The starting design was an 81-residue minibinder that laid its second and third helices against a largely helical face of its target, an RNA-binding protein from Verrucomicrobiota.

Target: MPLPLTYLLIDGHSVIHAWPELLREHRAAARRHLARIELLKRLRNLQDMSGMQVVVVFDGAKQGTNEEREPQGLQIIYADPGTTADTIIERLVARYAKERPLRVVSADGMVRETILSLGAEWISPEILRSLCDGAESQMRSRLA

Starting binder: MEEIKEYIKEEARKIVEEGSKEAFSRFAREVYDAAEEIARRKGLSEREAIKYARAAVRLLLREYRREARRRGVPPLPPFSS

Folding the sequences together gives this model.
Amino acid sequence: MPLPLTYLLIDGHSVIHAWPELLREHRAAARRHLARIELLKRLRNLQDMSGMQVVVVFDGAKQGTNEEREPQGLQIIYADPGTTADTIIERLVARYAKERPLRVVSADGMVRETILSLGAEWISPEILRSLCDGAESQMRSRLA
Amino acid sequence: MEEIKEYIKEEARKIVEEGSKEAFSRFAREVYDAAEEIARRKGLSEREAIKYARAAVRLLLREYRREARRRGVPPLPPFSS
């Protein structure tokens, strides 16, 4: 029997606000969409090098100009109006934590307590950054 | 939330008695599912039912900490503070 695939569920807003380079782009009005693009690039590398299935959840409506589908790889979920990434992540944990390992990245302490209660692991946005840095270094080492 | 508070208190007692992280997660998922179902039977939207279930799990954690303190049992490490 194959080992269950680990899912890494990421609150995109938490990460963009926690990583200085992404927050800088997010605050620049003309460049705000680039923060999401850069985040997704980093997460693709992590998924490729770690073997986890990465799921990124964003608040708010879909980006009007940014509806491009990811080619095979990352799963991206957009919260419906009136719903938040937090509640989507918590529901996914409630439904699937019994069946597979789930790890959650969020900066919100209430989210952390809820998903830990439901049986997921928690990873800080800062630790996520370190994991992404490690994946990039690993990829460069293989190409050198 | 009053209608399921006694159920949640009972689940919290069971968690303290079993004393494992696995038991906590199992009962927490059961509380989540039960609360979501109750909210739907009350006619709440799916969005509202999810928020209700989230609140129920948070109440479970609070009741668990209260019960662990009452019995002089240290809470499981993720919830000790």

All structures and binding effects described here were computational predictions, with no experimental measurements behind them.

The binder's Phe24, Ala28, Arg29 and Tyr32, on helix 2, gathered around the target's Ser117 and Leu118, with Tyr32 also reaching Arg91 and Ala94. Binder Glu36 and Glu46 formed salt bridges with target Arg91, while binder Arg54 and Arg65 paired with target Glu90 and Glu113. Each round made substitutions in the current lead, initially this design.

In round 1, after E36S and F79Y, the binder was predicted to hold the target more loosely than the current lead. Glu36 had paired with the target's Arg91, and Phe79, in the binder's tail, had rested against Leu116 and Ser117. The variant could not be placed reliably, and either the lost charge or the added hydroxyl might have been responsible.

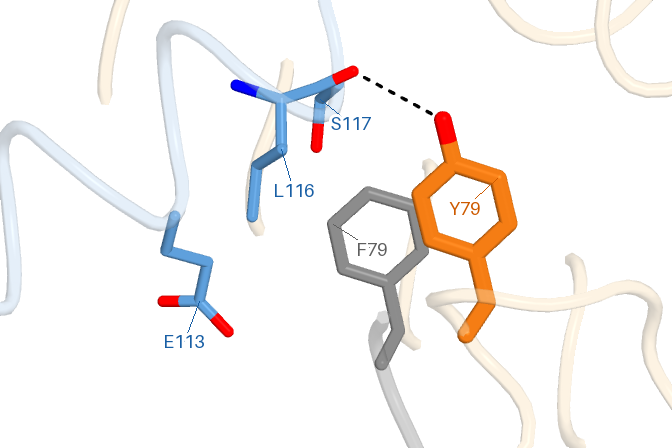
F79Y beside target Glu113, Leu116 and Ser117, with the old side chain gray, the new one orange and target residues blue. Throughout, dashed lines are the polar contacts of just the one model drawn; the text counts only contacts that most of the models share.

In round 2, S20T and S25Y together boosted predicted binding, and the variant became the current lead. Loop position 20 made no lasting contact either way. Ser25 had only grazed the target, whereas Tyr25 lay across its Ser117, Leu118 and Gly119, plausibly covering that helix end better. Binder Tyr32 also gained a hydrogen bond to target Glu90, and binder Arg29 reached Ala97, though helix 3 lost some contacts.

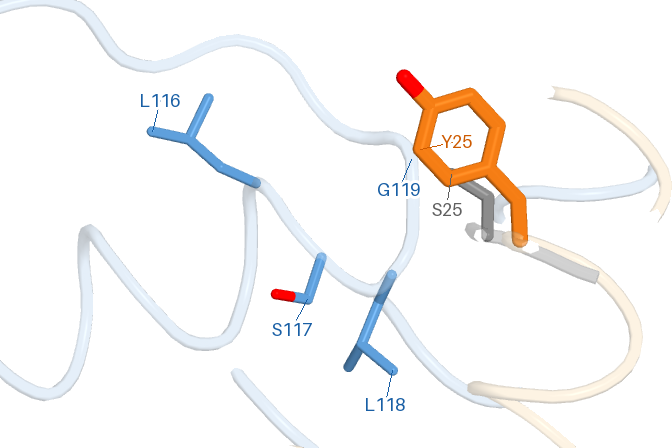
S25Y with target Leu116, Ser117, Leu118 and Gly119.

By the model's reckoning, round 3's A28N variant was a far weaker binder than the current lead. Ala28 had sat just within reach of the target's Ser117 and Leu118. With asparagine no dependable arrangement emerged, suggesting little room for a larger, polar group.

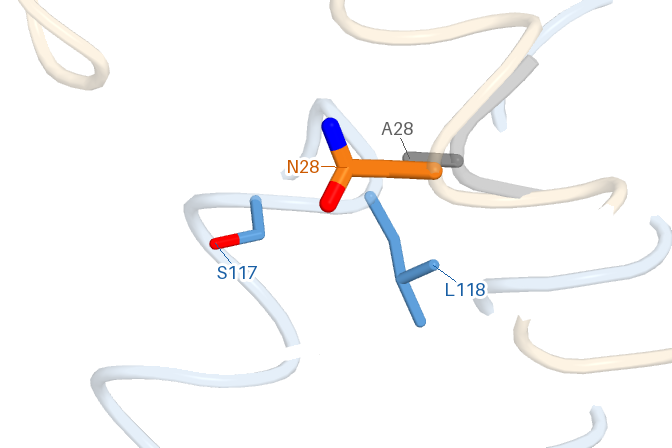
A28N with target Ser117 and Leu118.

With F24M and E36Q in round 4, the modelled association deteriorated sharply. Phe24 had leaned on the target's Ser117, and Glu36 had bridged to Arg91, an ionic pairing that neutral glutamine cannot make. The binding geometry became uncertain, and the two effects could not be separated.

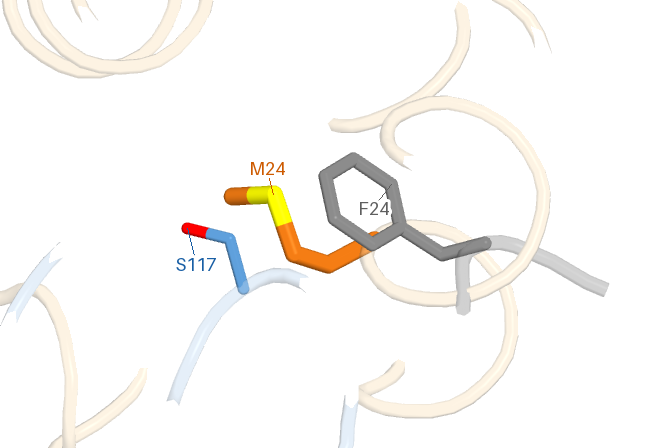
F24M with target Ser117.

Round 5's Y32N and D33V left predicted affinity much lower. Tyr32 had hydrogen-bonded to the target's Glu90 while touching Ala94, Thr114 and Leu118; Asp33 had merely brushed Ala94. No convincing complex formed. Asparagine is probably too short to span the tyrosine's partners, although valine was not tested alone.

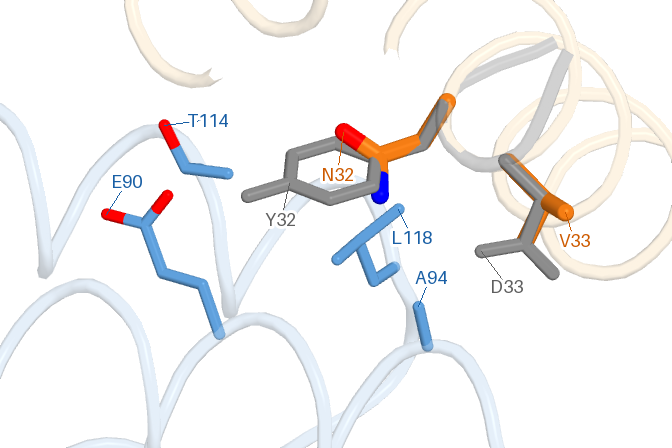
The Y32N, D33V variant laid onto the earlier design's pose, with target Glu90, Ala94, Thr114 and Leu118.

In silico, E36D and I50L in round 6 raised affinity greatly, and both were carried forward. Asp36 kept the salt bridge to the target's Arg91 on a shorter side chain. Ile50 had touched target Thr87, whereas Leu50 settled against Asp86, and binder Glu46 gained contact with Gly82. The pair may have seated this end of the binder better, but neither could be credited alone.

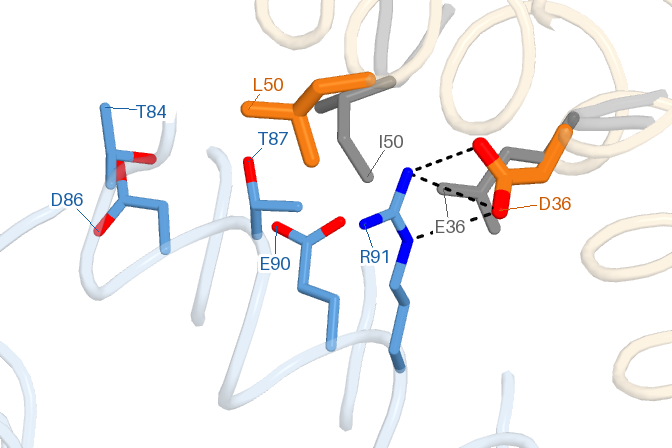
I50L and E36D with target Thr84, Asp86, Thr87, Glu90 and Arg91.

After D33I in round 7, the binder was expected to hold on more tightly, and this became the current lead. Isoleucine turned aspartate's glancing contact with the target's Ala94 into a solid one. A nonpolar side chain presumably suited that exposed methyl group better than a carboxylate did.

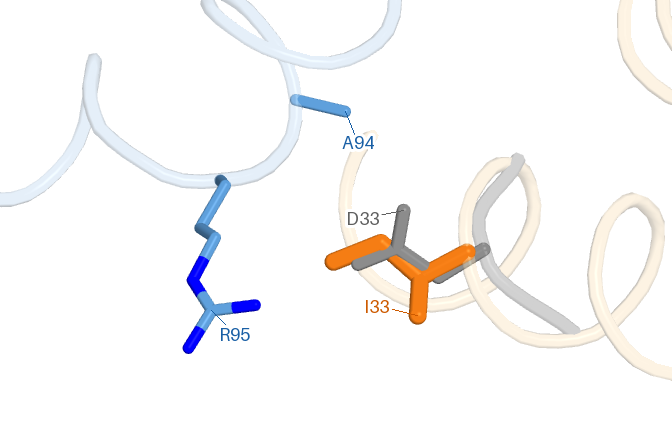
D33I with target Ala94 and Arg95.

In round 8, A28W and R58Y reduced computed binding severely. Ala28 had lightly touched the target's Ser117 and Leu118, and Arg58 had skimmed Met110 and Glu113. The variant found no trustworthy placement. Crowding at position 28 would fit the asparagine result, though Tyr58 may have contributed.

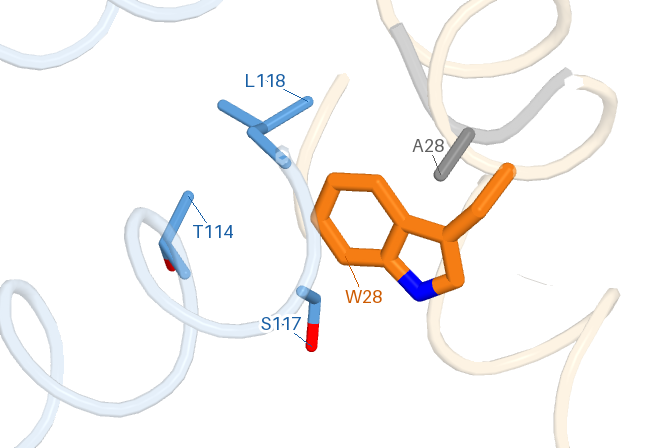
A28W with target Thr114, Ser117 and Leu118.

Round 9's L50Q variant was, by the model's reckoning, about as good a binder as the current lead, which was retained. Glutamine traded leucine's contact with target Asp86 for a hydrogen bond to Glu90, while binder Arg54 lost a salt bridge to Asp86. The gain and losses may have cancelled.

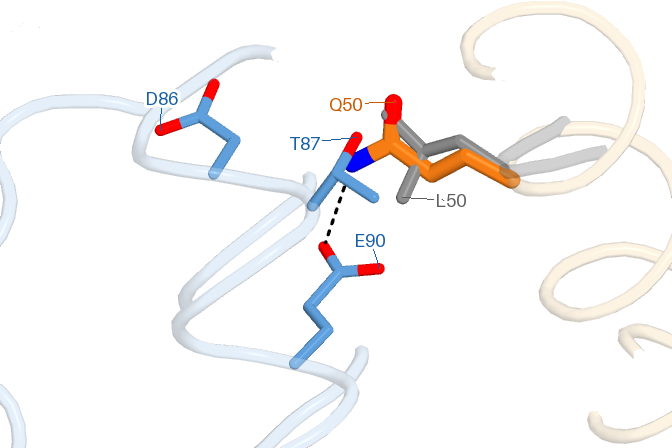
L50Q with target Asp86, Thr87 and Glu90.

With F24L and R58E in round 10, the predicted association seemed to hold, and the lead was unchanged. Leu24 gave up phenylalanine's contact with the target's Ser117, and Glu58, like the arginine before it, only skimmed Met110. Tolerance of both a lost ring and a reversed charge suggested that these positions were peripheral.

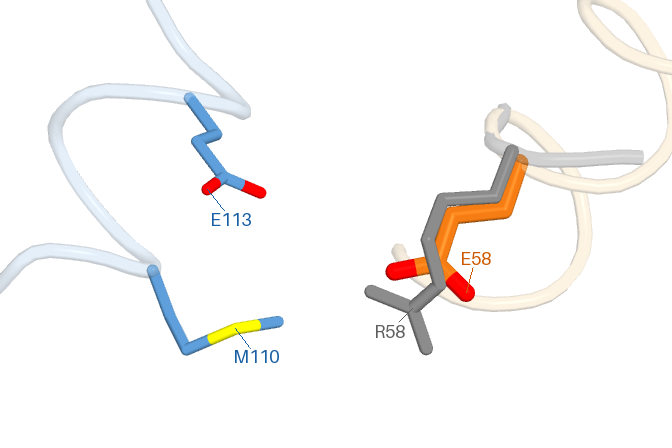
R58E with target Met110 and Glu113.

E46D, in round 11, appeared to leave modelled affinity where it was and was not adopted. Glu46 had touched the target's Gly82 and Thr83; Asp46 hydrogen-bonded to Thr83 and touched Thr87. Both bridged to Arg91, so the charge probably mattered more than the length.

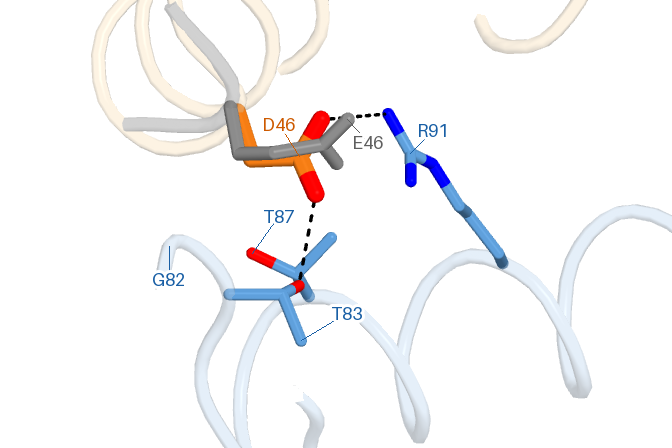
E46D with target Gly82, Thr83, Thr87 and Arg91.

In silico, round 12's Y32R and R40K lowered affinity steeply. Arg32 formed a salt bridge with the target's Glu90 and still touched Ala94, but lost tyrosine's contacts with Thr114 and Leu118. Lys40 withdrew from Arg40's unfavorable position near target Arg91. The likelier cause was the missing ring, whose nonpolar coverage an ion pair apparently could not replace.

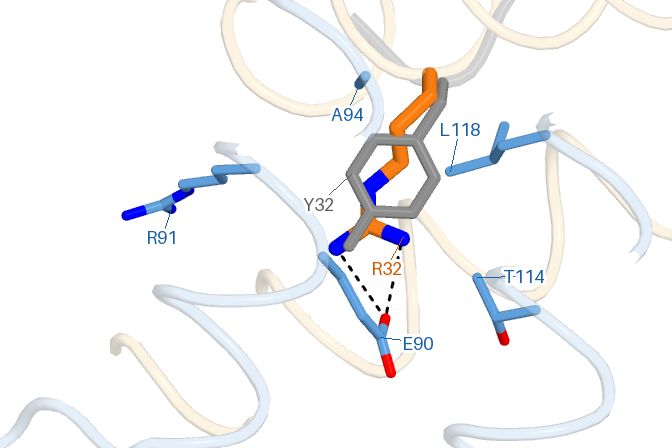
Y32R with target Glu90, Arg91, Ala94, Thr114 and Leu118.

After I33F in round 13, the predicted hold was looser than the current lead's. Phenylalanine kept isoleucine's contact with the target's Ala94 and added Arg95, but binder Arg29 lost touch with Ala97. The larger ring may have disturbed its neighbor one helical turn away.

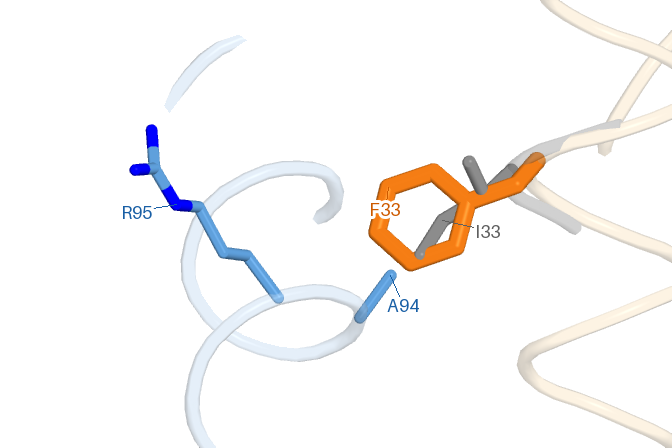
I33F with target Ala94 and Arg95.

In round 14, R54K reduced predicted binding drastically. Arg54 had bridged to both Asp86 and Glu90 of the target while lying against Met110. Lysine kept only Glu90, and binder Arg29 again lost Ala97. Since the Asp86 bridge had vanished without net cost in round 9, the explanation probably lay in the combined losses, with lysine's compact amine unable to match arginine's broad guanidinium group.

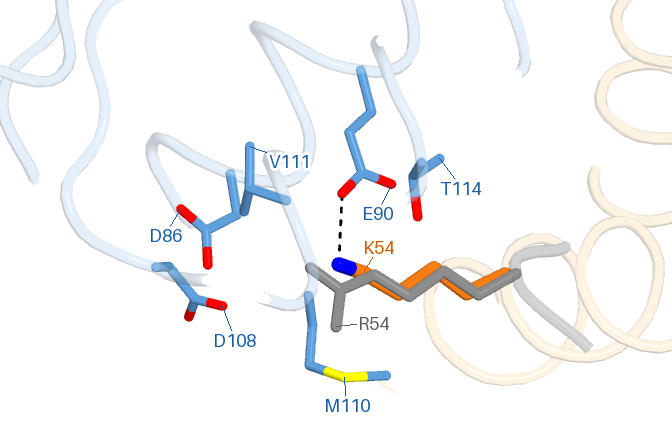
R54K with target Asp86, Glu90, Asp108, Met110, Val111 and Thr114.

By the model's reckoning, round 15's E18A and R40K variant roughly matched the current lead, which stayed in place. Position 18, on helix 1, made no persistent contact before or after. Lys40 remained a positive charge near target Arg91, and now Arg95 too. The result pointed further toward Y32R as the problem in round 12.

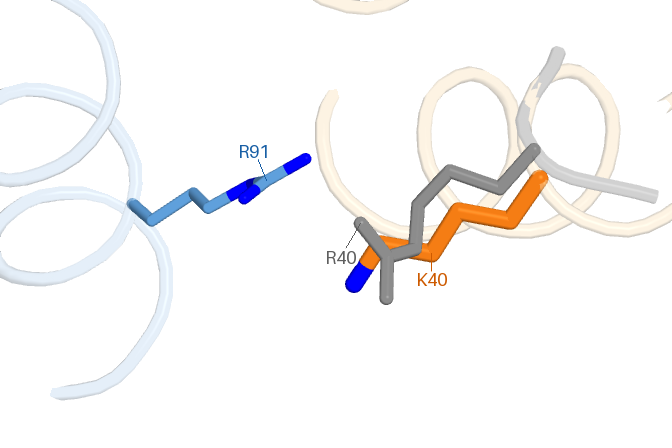
R40K with target Arg91.

With L50Y in round 16, the computed association deteriorated. Tyrosine kept leucine's contact with target Asp86 and added Thr87, but the binder lost its Glu46 contact with Gly82 and its Arg54 bridge to Asp86. Each loss had been tolerated separately, so the ring may have unsettled this corner more broadly.

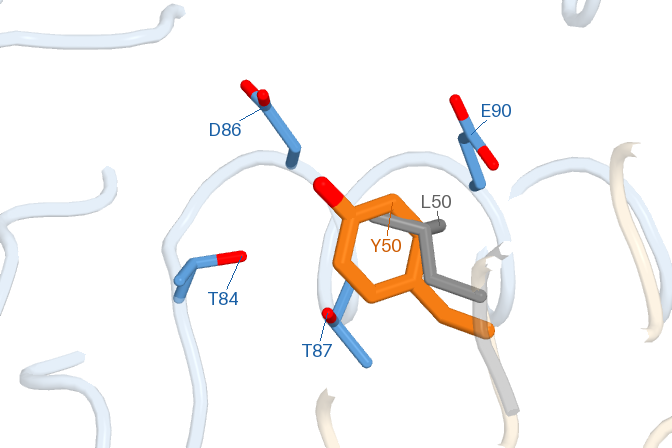
L50Y with target Thr84, Asp86, Thr87 and Glu90.

Round 17's Y32W and R54Y left expected affinity far lower. Both replaced residues had engaged the target's Glu90, Tyr32 through its hydroxyl and Arg54 through its charge. The variant had no well-defined binding position, plausibly because neither interaction could be reproduced.

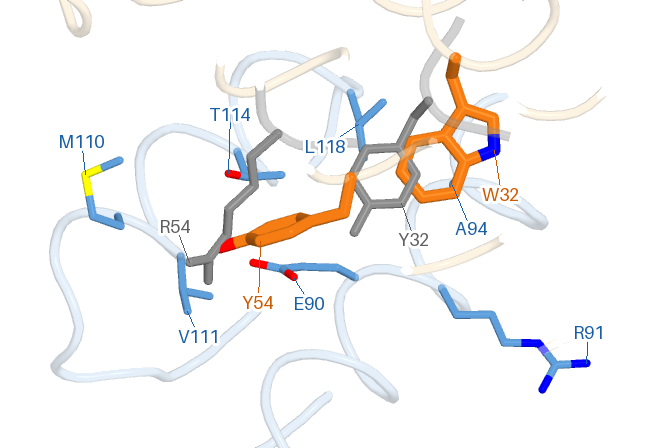
Y32W and R54Y with target Glu90, Arg91, Ala94, Met110, Val111, Thr114 and Leu118.

In silico, F24Q and L50F in round 18 lowered affinity. Gln24 lost contact with the target's Ser117, while Phe50 spread beyond Asp86 to Thr87 and Glu90. The two neighboring interactions lost with Tyr50 disappeared again, as did binder Arg29's contact with Ala97. That resemblance suggested the ring was responsible, though F24Q was not isolated.

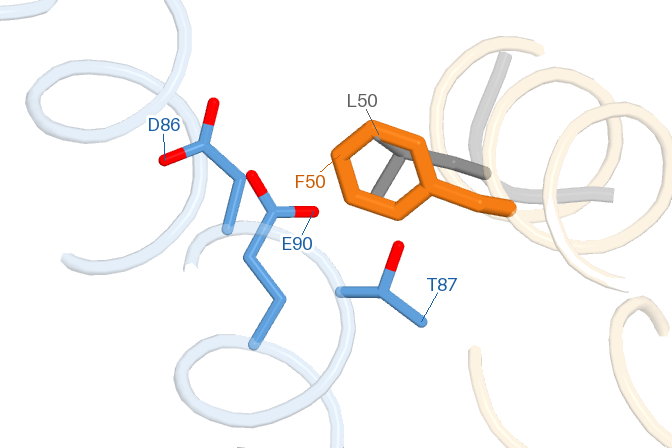
L50F with target Asp86, Thr87 and Glu90.

The best design overall was therefore the round 7 lead, carrying S20T, S25Y, D33I, E36D and I50L. It had a confidently modelled interface and was predicted to bind far better than the starting design.

Final binder: MEEIKEYIKEEARKIVEEGTKEAFYRFAREVYIAADEIARRKGLSEREALKYARAAVRLLLREYRREARRRGVPPLPPFSS

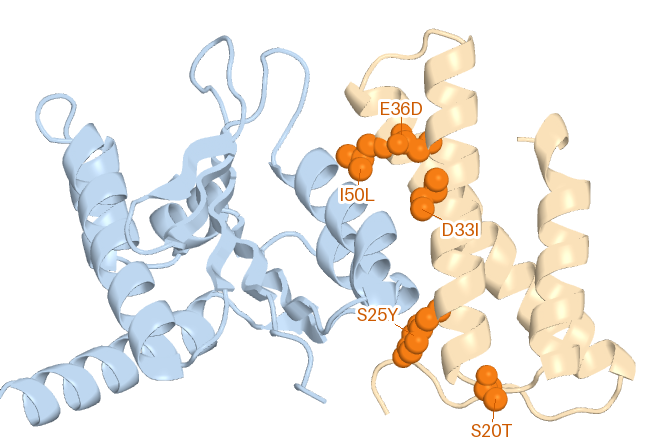
The whole final complex, with the target pale blue, the binder pale orange and side chains that differ from the start as orange spheres.

For this target, the predictions favored a core of binder Tyr32 and Arg54, both engaging target Glu90, with the tyrosine covering Ala94, Thr114 and Leu118 and the arginine reaching Asp86 and Met110. Around them, the preferred arrangement had Tyr25 over the target's Ser117 to Gly119, Arg29 hydrogen-bonded to the Leu118 backbone, and isoleucine at binder position 33 against Ala94. Acids at binder positions 36 and 46 suited target Arg91, and either leucine or glutamine served at 50. Binder positions 18, 24, 40 and 58 tolerated some change.

The predictions argued against enlarging Ala28, placing aromatic rings at 33 or 50, and replacing Arg54, even with lysine. On the less direct evidence of paired substitutions, they also disfavored replacing Tyr32 or removing the negative charge at 36.